The target is a RanBP2-type domain-containing protein from Fusarium.

Target sequence: MPLMERTTTVRDDHTHWKCVRPERNGGFCNTTMNMWENQCRKCAAIREPRFAFAMTREGHKLGVLGSVDIDNVEMWHYELET

Starting nanobody, numbered sequentially rather than by an antibody scheme: EVQLLESGGGLVQPGGSLRLSCAASGFTIIMYFMSWVRQAPGKGPEWVSGITRGSRASYYADSVKGRFTISRDNSKNTLYLQMNSLRAEDTAVYYCARTDFGGSDAYVDYRGQGTLVTVSS

Predicted complex (target, then binder):
């Protein structure tokens, strides 16, 4: 299992996110947005824990959204290389 | 090899209950996002419910929220779907599915052969 860093600080290379919500048809959304867009273009969902991947502009997965508190502060779980 | 075997389907009247089971082999189900997907006759598949790695959270389609409960028993490597207050529109073949979240996309990588649930008045 990869080592994970948990932080509210968005990494400089974390410019995008991918919605991975289950779709009604049994698949997954897999739509990529810029980080300044907090709503998925395809399914209209606000990004939420476990269903939002942290992404680079080049399409590399960095990690996943772990939690969002009541003040909408996002905790990201970033995969670390070992 | 990875196998998923669903059971527990049958004929039930509206308002009734059933519990579906999915016996997994070739992997440890607690380590994966596991789902139930259903397919009604003549229709495409519909996602019903999912449960995260380690059973930390469960998710439901709006159409089943409050009526269905997903769970797993790690000692039996088995996923469950408790279905209450069943309705005619719940009639479908129900499949257990394993989701791969390890790459940059999410997708179902294994699905069982399904178990038929018929809700008829």
């Amino acid at each position: 299992m990869p080592l994970m860093e948990r932080t509210t600080t968005v990494r400089d290379d974390h410019t995008h996110w991918k919605c991975v919500r289950p779709e009604r048809n049994g698949g997954f959304c897999n739509t990529t947005m810029n980080m300044w867009e907090n709503q998925c273009r395809k399914c209209a969902a606000i990004r939420e824990p476990r269903f939002a991947f942290a992404m680079t502009r080049e399409g590399h997965k960095l990690g996943v959204l772990g939690s969002v508190d009541i003040d909408n502060v996002e905790m990201w779980h970033y995969e670390l290389e070992t | 090899e990875v196998q998923l075997l669903e059971s527990g389907g049958g004929l039930v009247q509206p308002g009734g209950s059933l519990r579906l089971s999915c016996a997994a082999s070739g992997f440890t189900i607690i380590m994966y996002f596991m789902s139930w997907v259903r397919q009604a006759p003549g229709k495409g598949p519909e996602w019903v419910s999912g449960i995260t790695r380690g059973s930390r959270a469960s998710y439901y389609a709006d159409s089943v929220k409050g009526r269905f409960t997903i769970s797993r028993d790690n000692s039996k490597n088995t996923l469950y779907l408790q279905m209450n207050s069943l309705r005619a529109e719940d009639t479908a073949v129900y499949y257990c599915a394993r989701t791969d979240f390890g790459g940059s996309d999410a997708y179902v990588d294994y699905r069982g052969q399904g178990t038929l649930v018929t809700v008829s008045s």

Every structure and every effect on binding described here is computed, not measured.

Q: The binder's Y59, in CDR2, rests against target F51, while its Y107, in CDR3, grazes target F28. Does Y59I+Y107T help, hurt or make no difference?

A: It is predicted to be neutral, so the starting design remains the template, the best design so far. I59 keeps the contact with target F51 and adds P22, and T107 still grazes F28. Neither tyrosine ring seems essential.

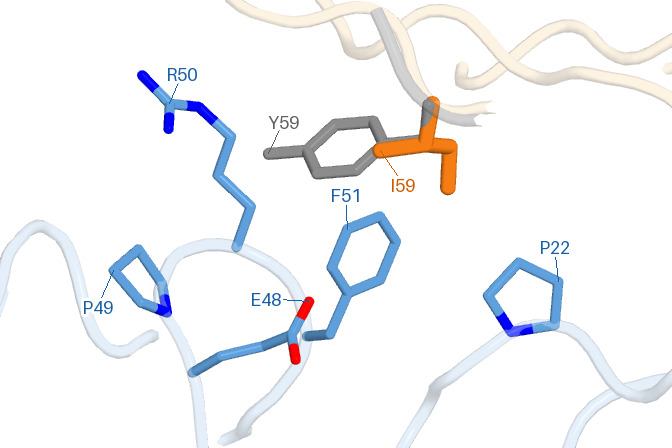
Y59I near target P22 and F51, with the old side chain gray, the new one orange and target residues blue. In every panel, a dashed line is a polar contact in that particular model; the text counts only contacts that most of the models share.

Q: G102, in CDR3, lightly touches target K61. Would the G102Y variant bind more weakly than the template, or more strongly?

A: Far more weakly, by the prediction, and the template stands. The variant cannot be placed reliably on the target, so its contacts are unknown. The loop, with its present neighboring residues, may have trouble accommodating a large ring.

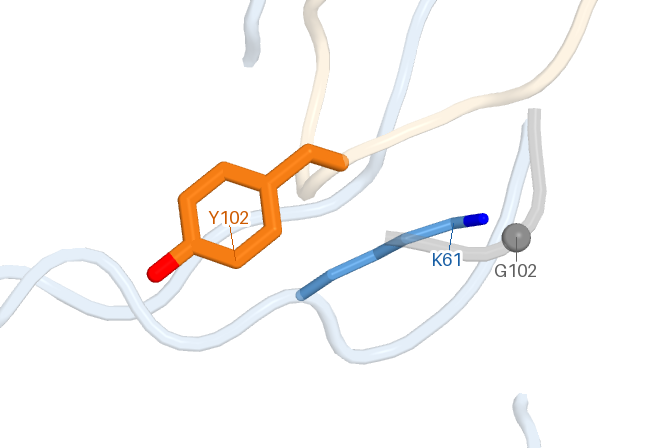
G102Y laid onto the earlier design's pose, beside target K61.

Q: T99, in CDR3, lies against target F28. True or false: the T99V variant binds less tightly than the template.

A: False; it is predicted to bind more tightly and becomes the template. V99 meets the same target ring. Valine is about the size of threonine but has a methyl in place of the hydroxyl, which probably suits the nonpolar phenylalanine better.

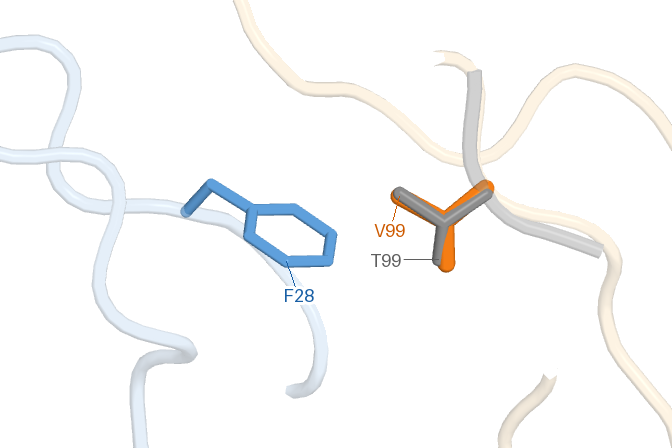
T99V beside target F28.

Q: Binder Y59 contacts target F51, and D105, in CDR3, forms a salt bridge with target K18 while leaning on N30. True or false: Y59R+D105Y would boost affinity.

A: False; predicted affinity falls sharply, and the pair is dropped. No dependable pose emerges. Losing the negative charge opposite target K18 is a plausible cause, but placing arginine beside a nonpolar patch could also contribute.

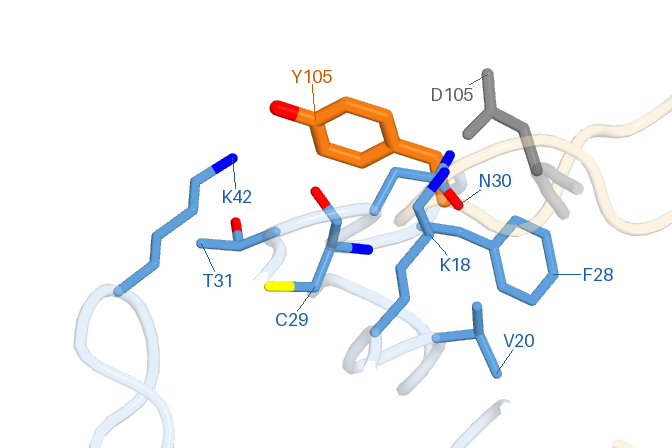
D105Y laid onto the earlier design's pose, near target K18, V20, F28 and N30.

Q: In CDR3, G103 skims target F53 and K61, and S104 makes a backbone hydrogen bond with target K18. Is binding diminished in the G103N+S104T variant?

A: Yes, modelled binding is greatly diminished, and the template is kept. N103 has the same faint contacts, while T104 retains the hydrogen bond and reaches target M55. These contacts do not explain the loss. The loop may need a backbone shape that glycine adopts easily, or that branched threonine resists.

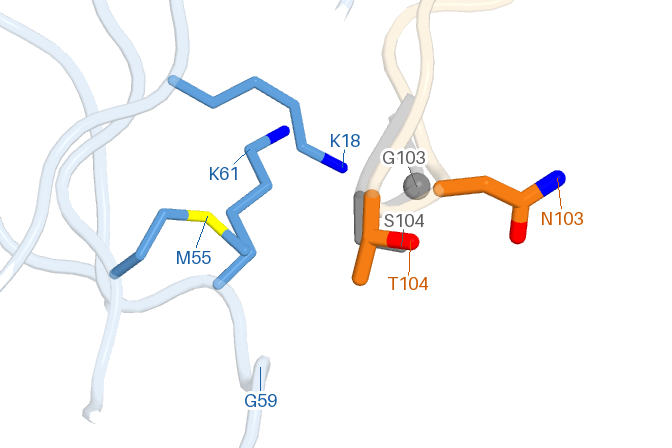
G103N+S104T with target K18, M55, G59 and K61.

Q: M31, in CDR1, just reaches target M1, and V108, in CDR3, brushes target G26 and F28. How would M31V+V108Y change the interaction?

A: It is expected to weaken it severely, so neither substitution is kept. The variant's pose is too uncertain to read. Tyrosine may be too bulky at binder position 108, though this trial cannot separate that from the CDR1 change.

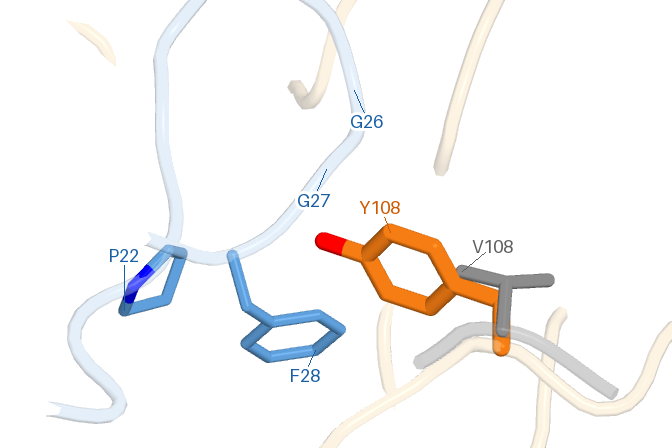
V108Y with target P22, G26, G27 and F28.

Q: F33, in CDR1, presses against target F51, and binder G103 sits at the edge of target F53 and K61. Is F33Y+G103A helpful, harmful or neutral?

A: It is predicted to be very harmful, leaving the template unchanged. Y33 only grazes target P22 and F51, and binder F101 also loses its packing against F51. A103 keeps the glycine's light contacts. The added hydroxyl may unsettle the aromatic cluster, or the alanine may strain CDR3.

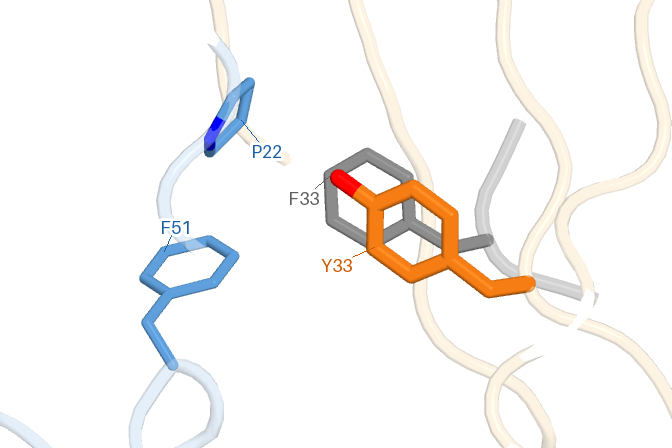
F33Y with target P22 and F51.

Q: R56, in CDR2, holds its positive charge near target R50, and binder V108 brushes target G26 and F28. Would R56G+V108I make binding weaker or stronger?

A: Probably neither; computed binding is roughly equal, and the template stays. G56 has no lasting target contact, and I108 touches the same residues as lightly as valine does. Removing the like charge brings no evident gain, perhaps because flexible arginines repel only weakly in water.

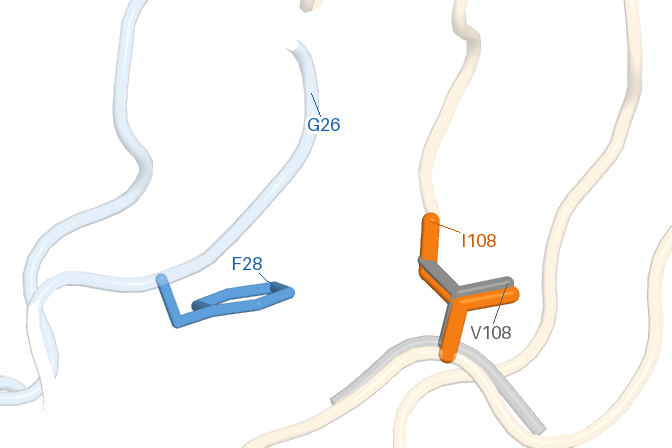
V108I with target G26 and F28.

Q: Binder G102 and G103 both graze target K61, and G103 also grazes F53. True or false: the G102E+G103I variant binds less tightly than the template.

A: True; it is predicted to bind far less tightly and is set aside. Instead of pairing with target K61, E102 ends up near the negative charge of target E79. I103 gains no new contact. Charge repulsion, a branched residue in place of glycine, or both could be responsible.

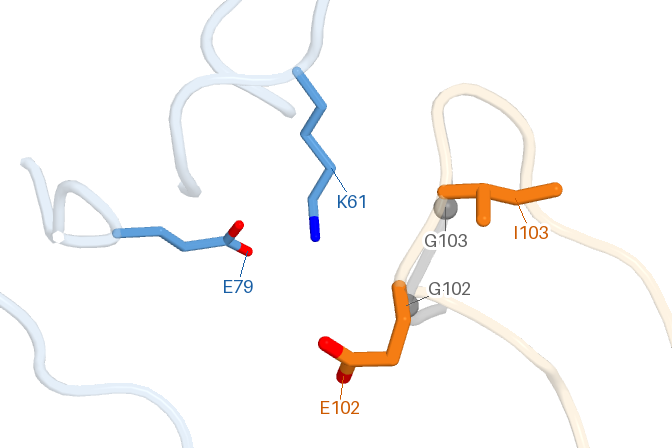
G102E+G103I with target K61 and E79.

Q: S55, in CDR2, has no consistent contact with the target. True or false: S55D would raise the binder's affinity.

A: False; predicted affinity stays level, and the template keeps its serine. D55 finds no steady partner either, which probably explains why the added charge matters so little in this setting.

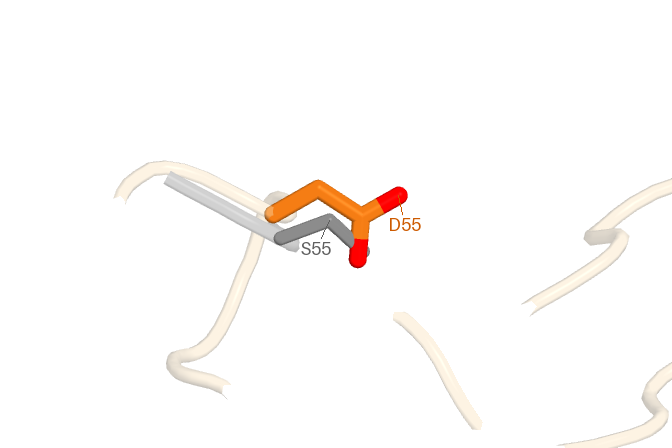
S55D, with no target residue close enough to be drawn.

Q: A57, in CDR2, lightly touches target R50, and binder S104 has its backbone hydrogen bond with target K18. Does A57L+S104H diminish binding?

A: Yes, according to the prediction, so the pair is not carried forward. L57 lies more fully against target R50, and H104 preserves the hydrogen bond. The contacts offer no clear reason for the decline, and either larger side chain might be at fault.

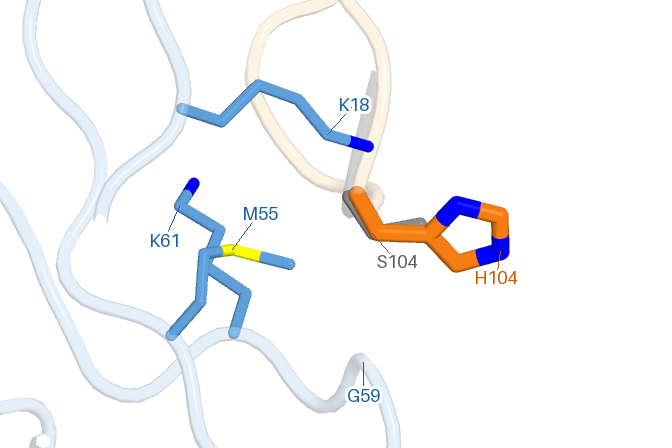
S104H with target K18, M55, G59 and K61.

Q: Binder Y59 rests on target F51. F101, in CDR3, nestles among target F28, F51 and F53 and makes a backbone hydrogen bond with K61. What would Y59T+F101I do to the interaction?

A: It would weaken the modelled interaction, and the template holds. T59 still meets target F51. I101 keeps target F53 and the hydrogen bond but loses F28 and F51, and binder R56 is no longer near target R50. Short, branched isoleucine probably cannot span the aromatic patch, although Y59T may share the cost.

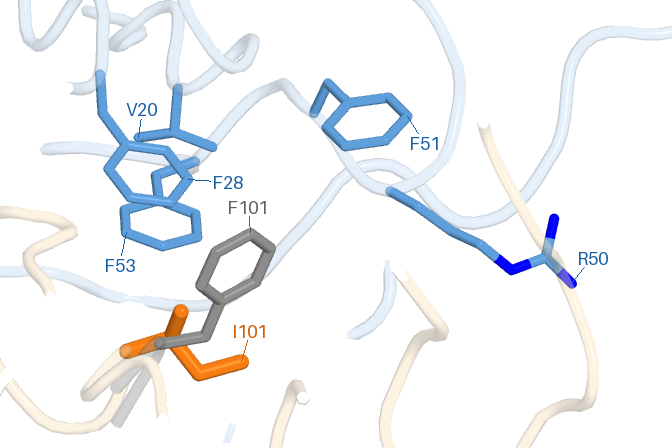
F101I with target V20, F28, R50, F51 and F53.

Q: Binder G103 makes only glancing contact with target F53 and K61. Does G103Y help, hurt or leave things as they are?

A: It hurts predicted binding badly, and glycine stays. There is no trustworthy pose to inspect. Because this substitution comes alone, it shows that position 103 is itself sensitive, possibly because the loop relies on glycine's backbone freedom.

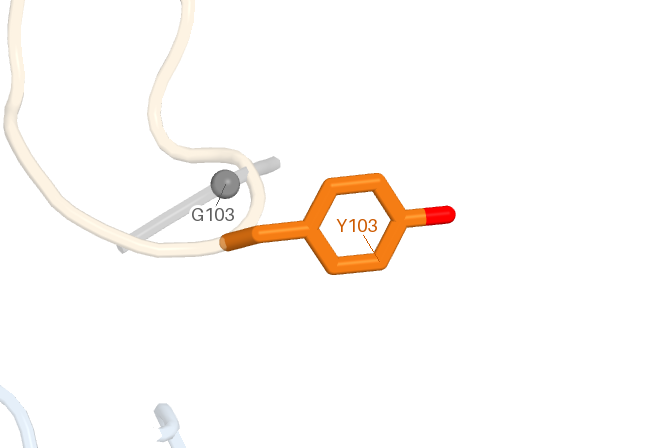
G103Y, with no target residue near enough to be shown.

Q: A106, in CDR3, tucks against target V20 and F28 and makes a backbone hydrogen bond with N30. Would the A106T variant bind more weakly or more strongly?

A: Much more weakly, the prediction suggests, so alanine is retained. The variant settles into no reliable position on the target. The alanine methyl likely fills a tight, nonpolar space that suits neither threonine's extra bulk nor its hydroxyl.

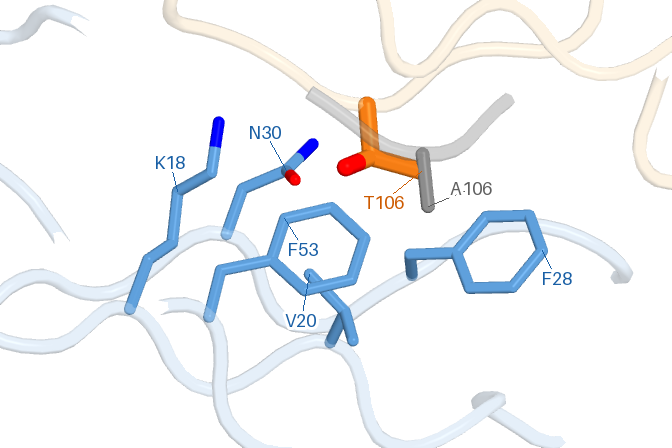
A106T with target K18, V20, F28, N30 and F53.

Q: Binder F101 contacts target F28, F51 and F53 and has a backbone hydrogen bond with K61, which binder G102 grazes. True or false: the F101M+G102Y variant binds less tightly than the template.

A: False; its computed binding is tighter, and both substitutions join V99 in the template. M101 lies against target F28 and F53 and keeps the hydrogen bond, while Y102 only brushes K61. The contacts alone do not explain the gain. G102Y fares very poorly in the starting design, so flexible methionine, or the earlier T99V, may let the loop accept tyrosine. Neither new substitution can be credited separately.

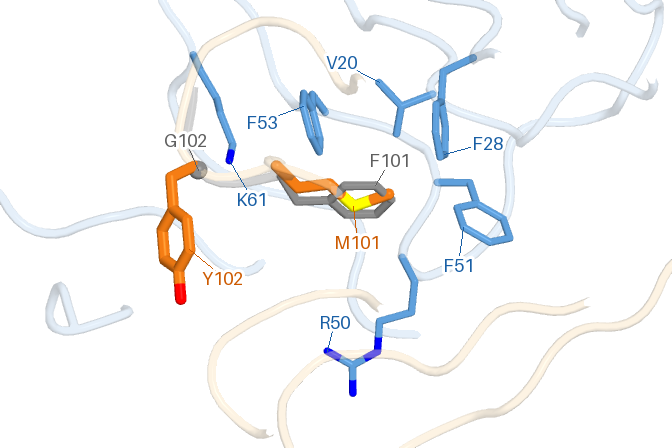
F101M+G102Y near target F28, F51, F53 and K61.

Q: In CDR2, R53 leans on target M1, while S55 has no steady partner. True or false: R53S+S55D would increase affinity.

A: True, predicted affinity goes up, and this variant becomes the template. S53 has no stable target contact, but D55 now forms a salt bridge with target R50. S55D alone is neutral on an earlier template, so removing the nearby binder arginine may free the aspartate to pair across the interface. The intervening CDR3 changes could matter too.

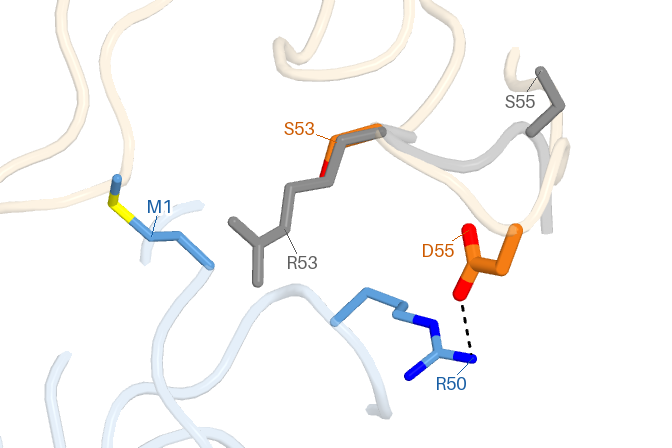
R53S+S55D with target M1 and R50.

Q: Binder G103, now following M101 and Y102, still skims target F53 and K61. Is binding diminished by G103Y on this template?

A: Yes, predicted binding is diminished, though less drastically than in the earlier G103Y trial, and the template is unchanged. Y103 merely skims the same target residues. The ring gains no real packing and probably costs the loop some freedom to bend.

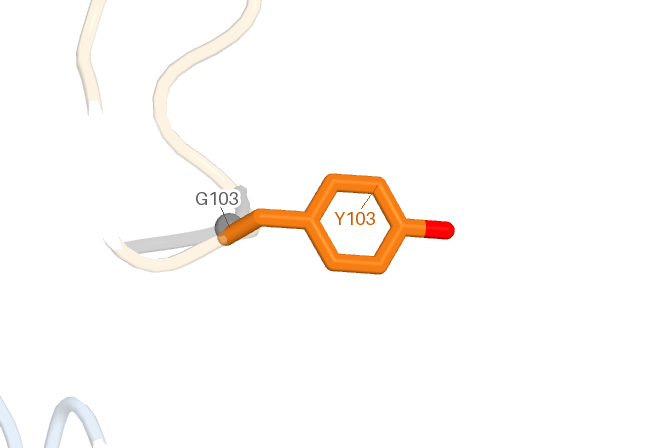
G103Y, with no target residue within drawing range.

Q: In the current template, binder M101 reaches target F51 as well as F28 and F53, and has a backbone hydrogen bond with K61. How would M101T change the interaction?

A: It is predicted to weaken it, so methionine stays. T101 holds the hydrogen bond but loses the packing against the target's phenylalanines. Threonine appears too short and polar for this patch, and the backbone bond does not seem to compensate.

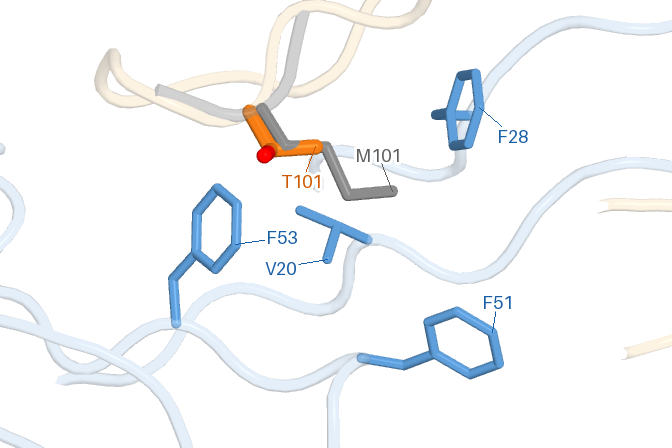
M101T with target V20, F28, F51 and F53.

Q: Which design ranks best overall?

A: The one carrying R53S+S55D+T99V+F101M+G102Y. Its predicted binding is far better than that of the starting design, and its interface is modelled with confidence.

Final sequence: EVQLLESGGGLVQPGGSLRLSCAASGFTIIMYFMSWVRQAPGKGPEWVSGITSGDRASYYADSVKGRFTISRDNSKNTLYLQMNSLRAEDTAVYYCARVDMYGSDAYVDYRGQGTLVTVSS

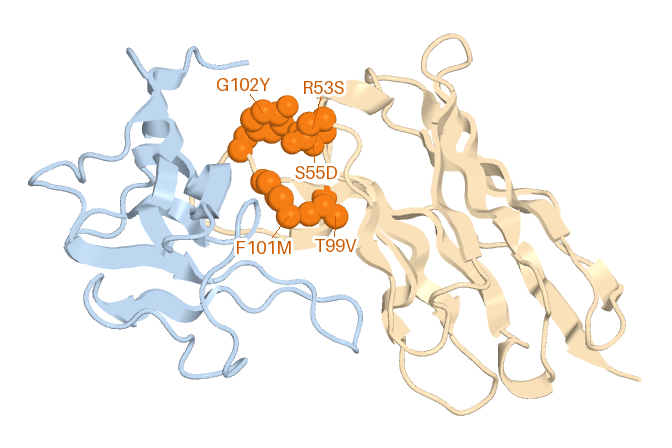
The whole final complex, with the target pale blue, the binder pale orange and the side chains that differ from the start as orange spheres.

Q: What does this target want from a binder?

A: The predictions favor nonpolar cover for target F28, F51 and F53, supplied largely by CDR3. On the binder, that means valine rather than threonine at 99, a small alanine at 106, and a hydrophobic side chain with reach at 101, either phenylalanine or, in the best design, methionine followed by Y102. Binder F33 and Y59 add packing against target F51, with isoleucine apparently tolerated at 59. Framework W47 rests on target P22 and makes a backbone-to-backbone hydrogen bond with R24, though no trial tests it.

Around this core, the predictions favor acidic partners for the target's positive residues: binder D105 opposite K18, and binder D55, accompanied by S53, opposite R50. They also favor a CDR3 shape that preserves the backbone hydrogen bonds of positions 101, 104 and 106 with target K61, K18 and N30, respectively.

The clearest things to avoid are threonine at binder position 101 or 106, tyrosine at 102 in the otherwise unchanged starting loop, and replacing G103, since every variant that does so ranks lower. F33Y, Y59R, D105Y, V108Y, G102E and larger residues at 104 also call for caution, although each is tested only alongside another substitution.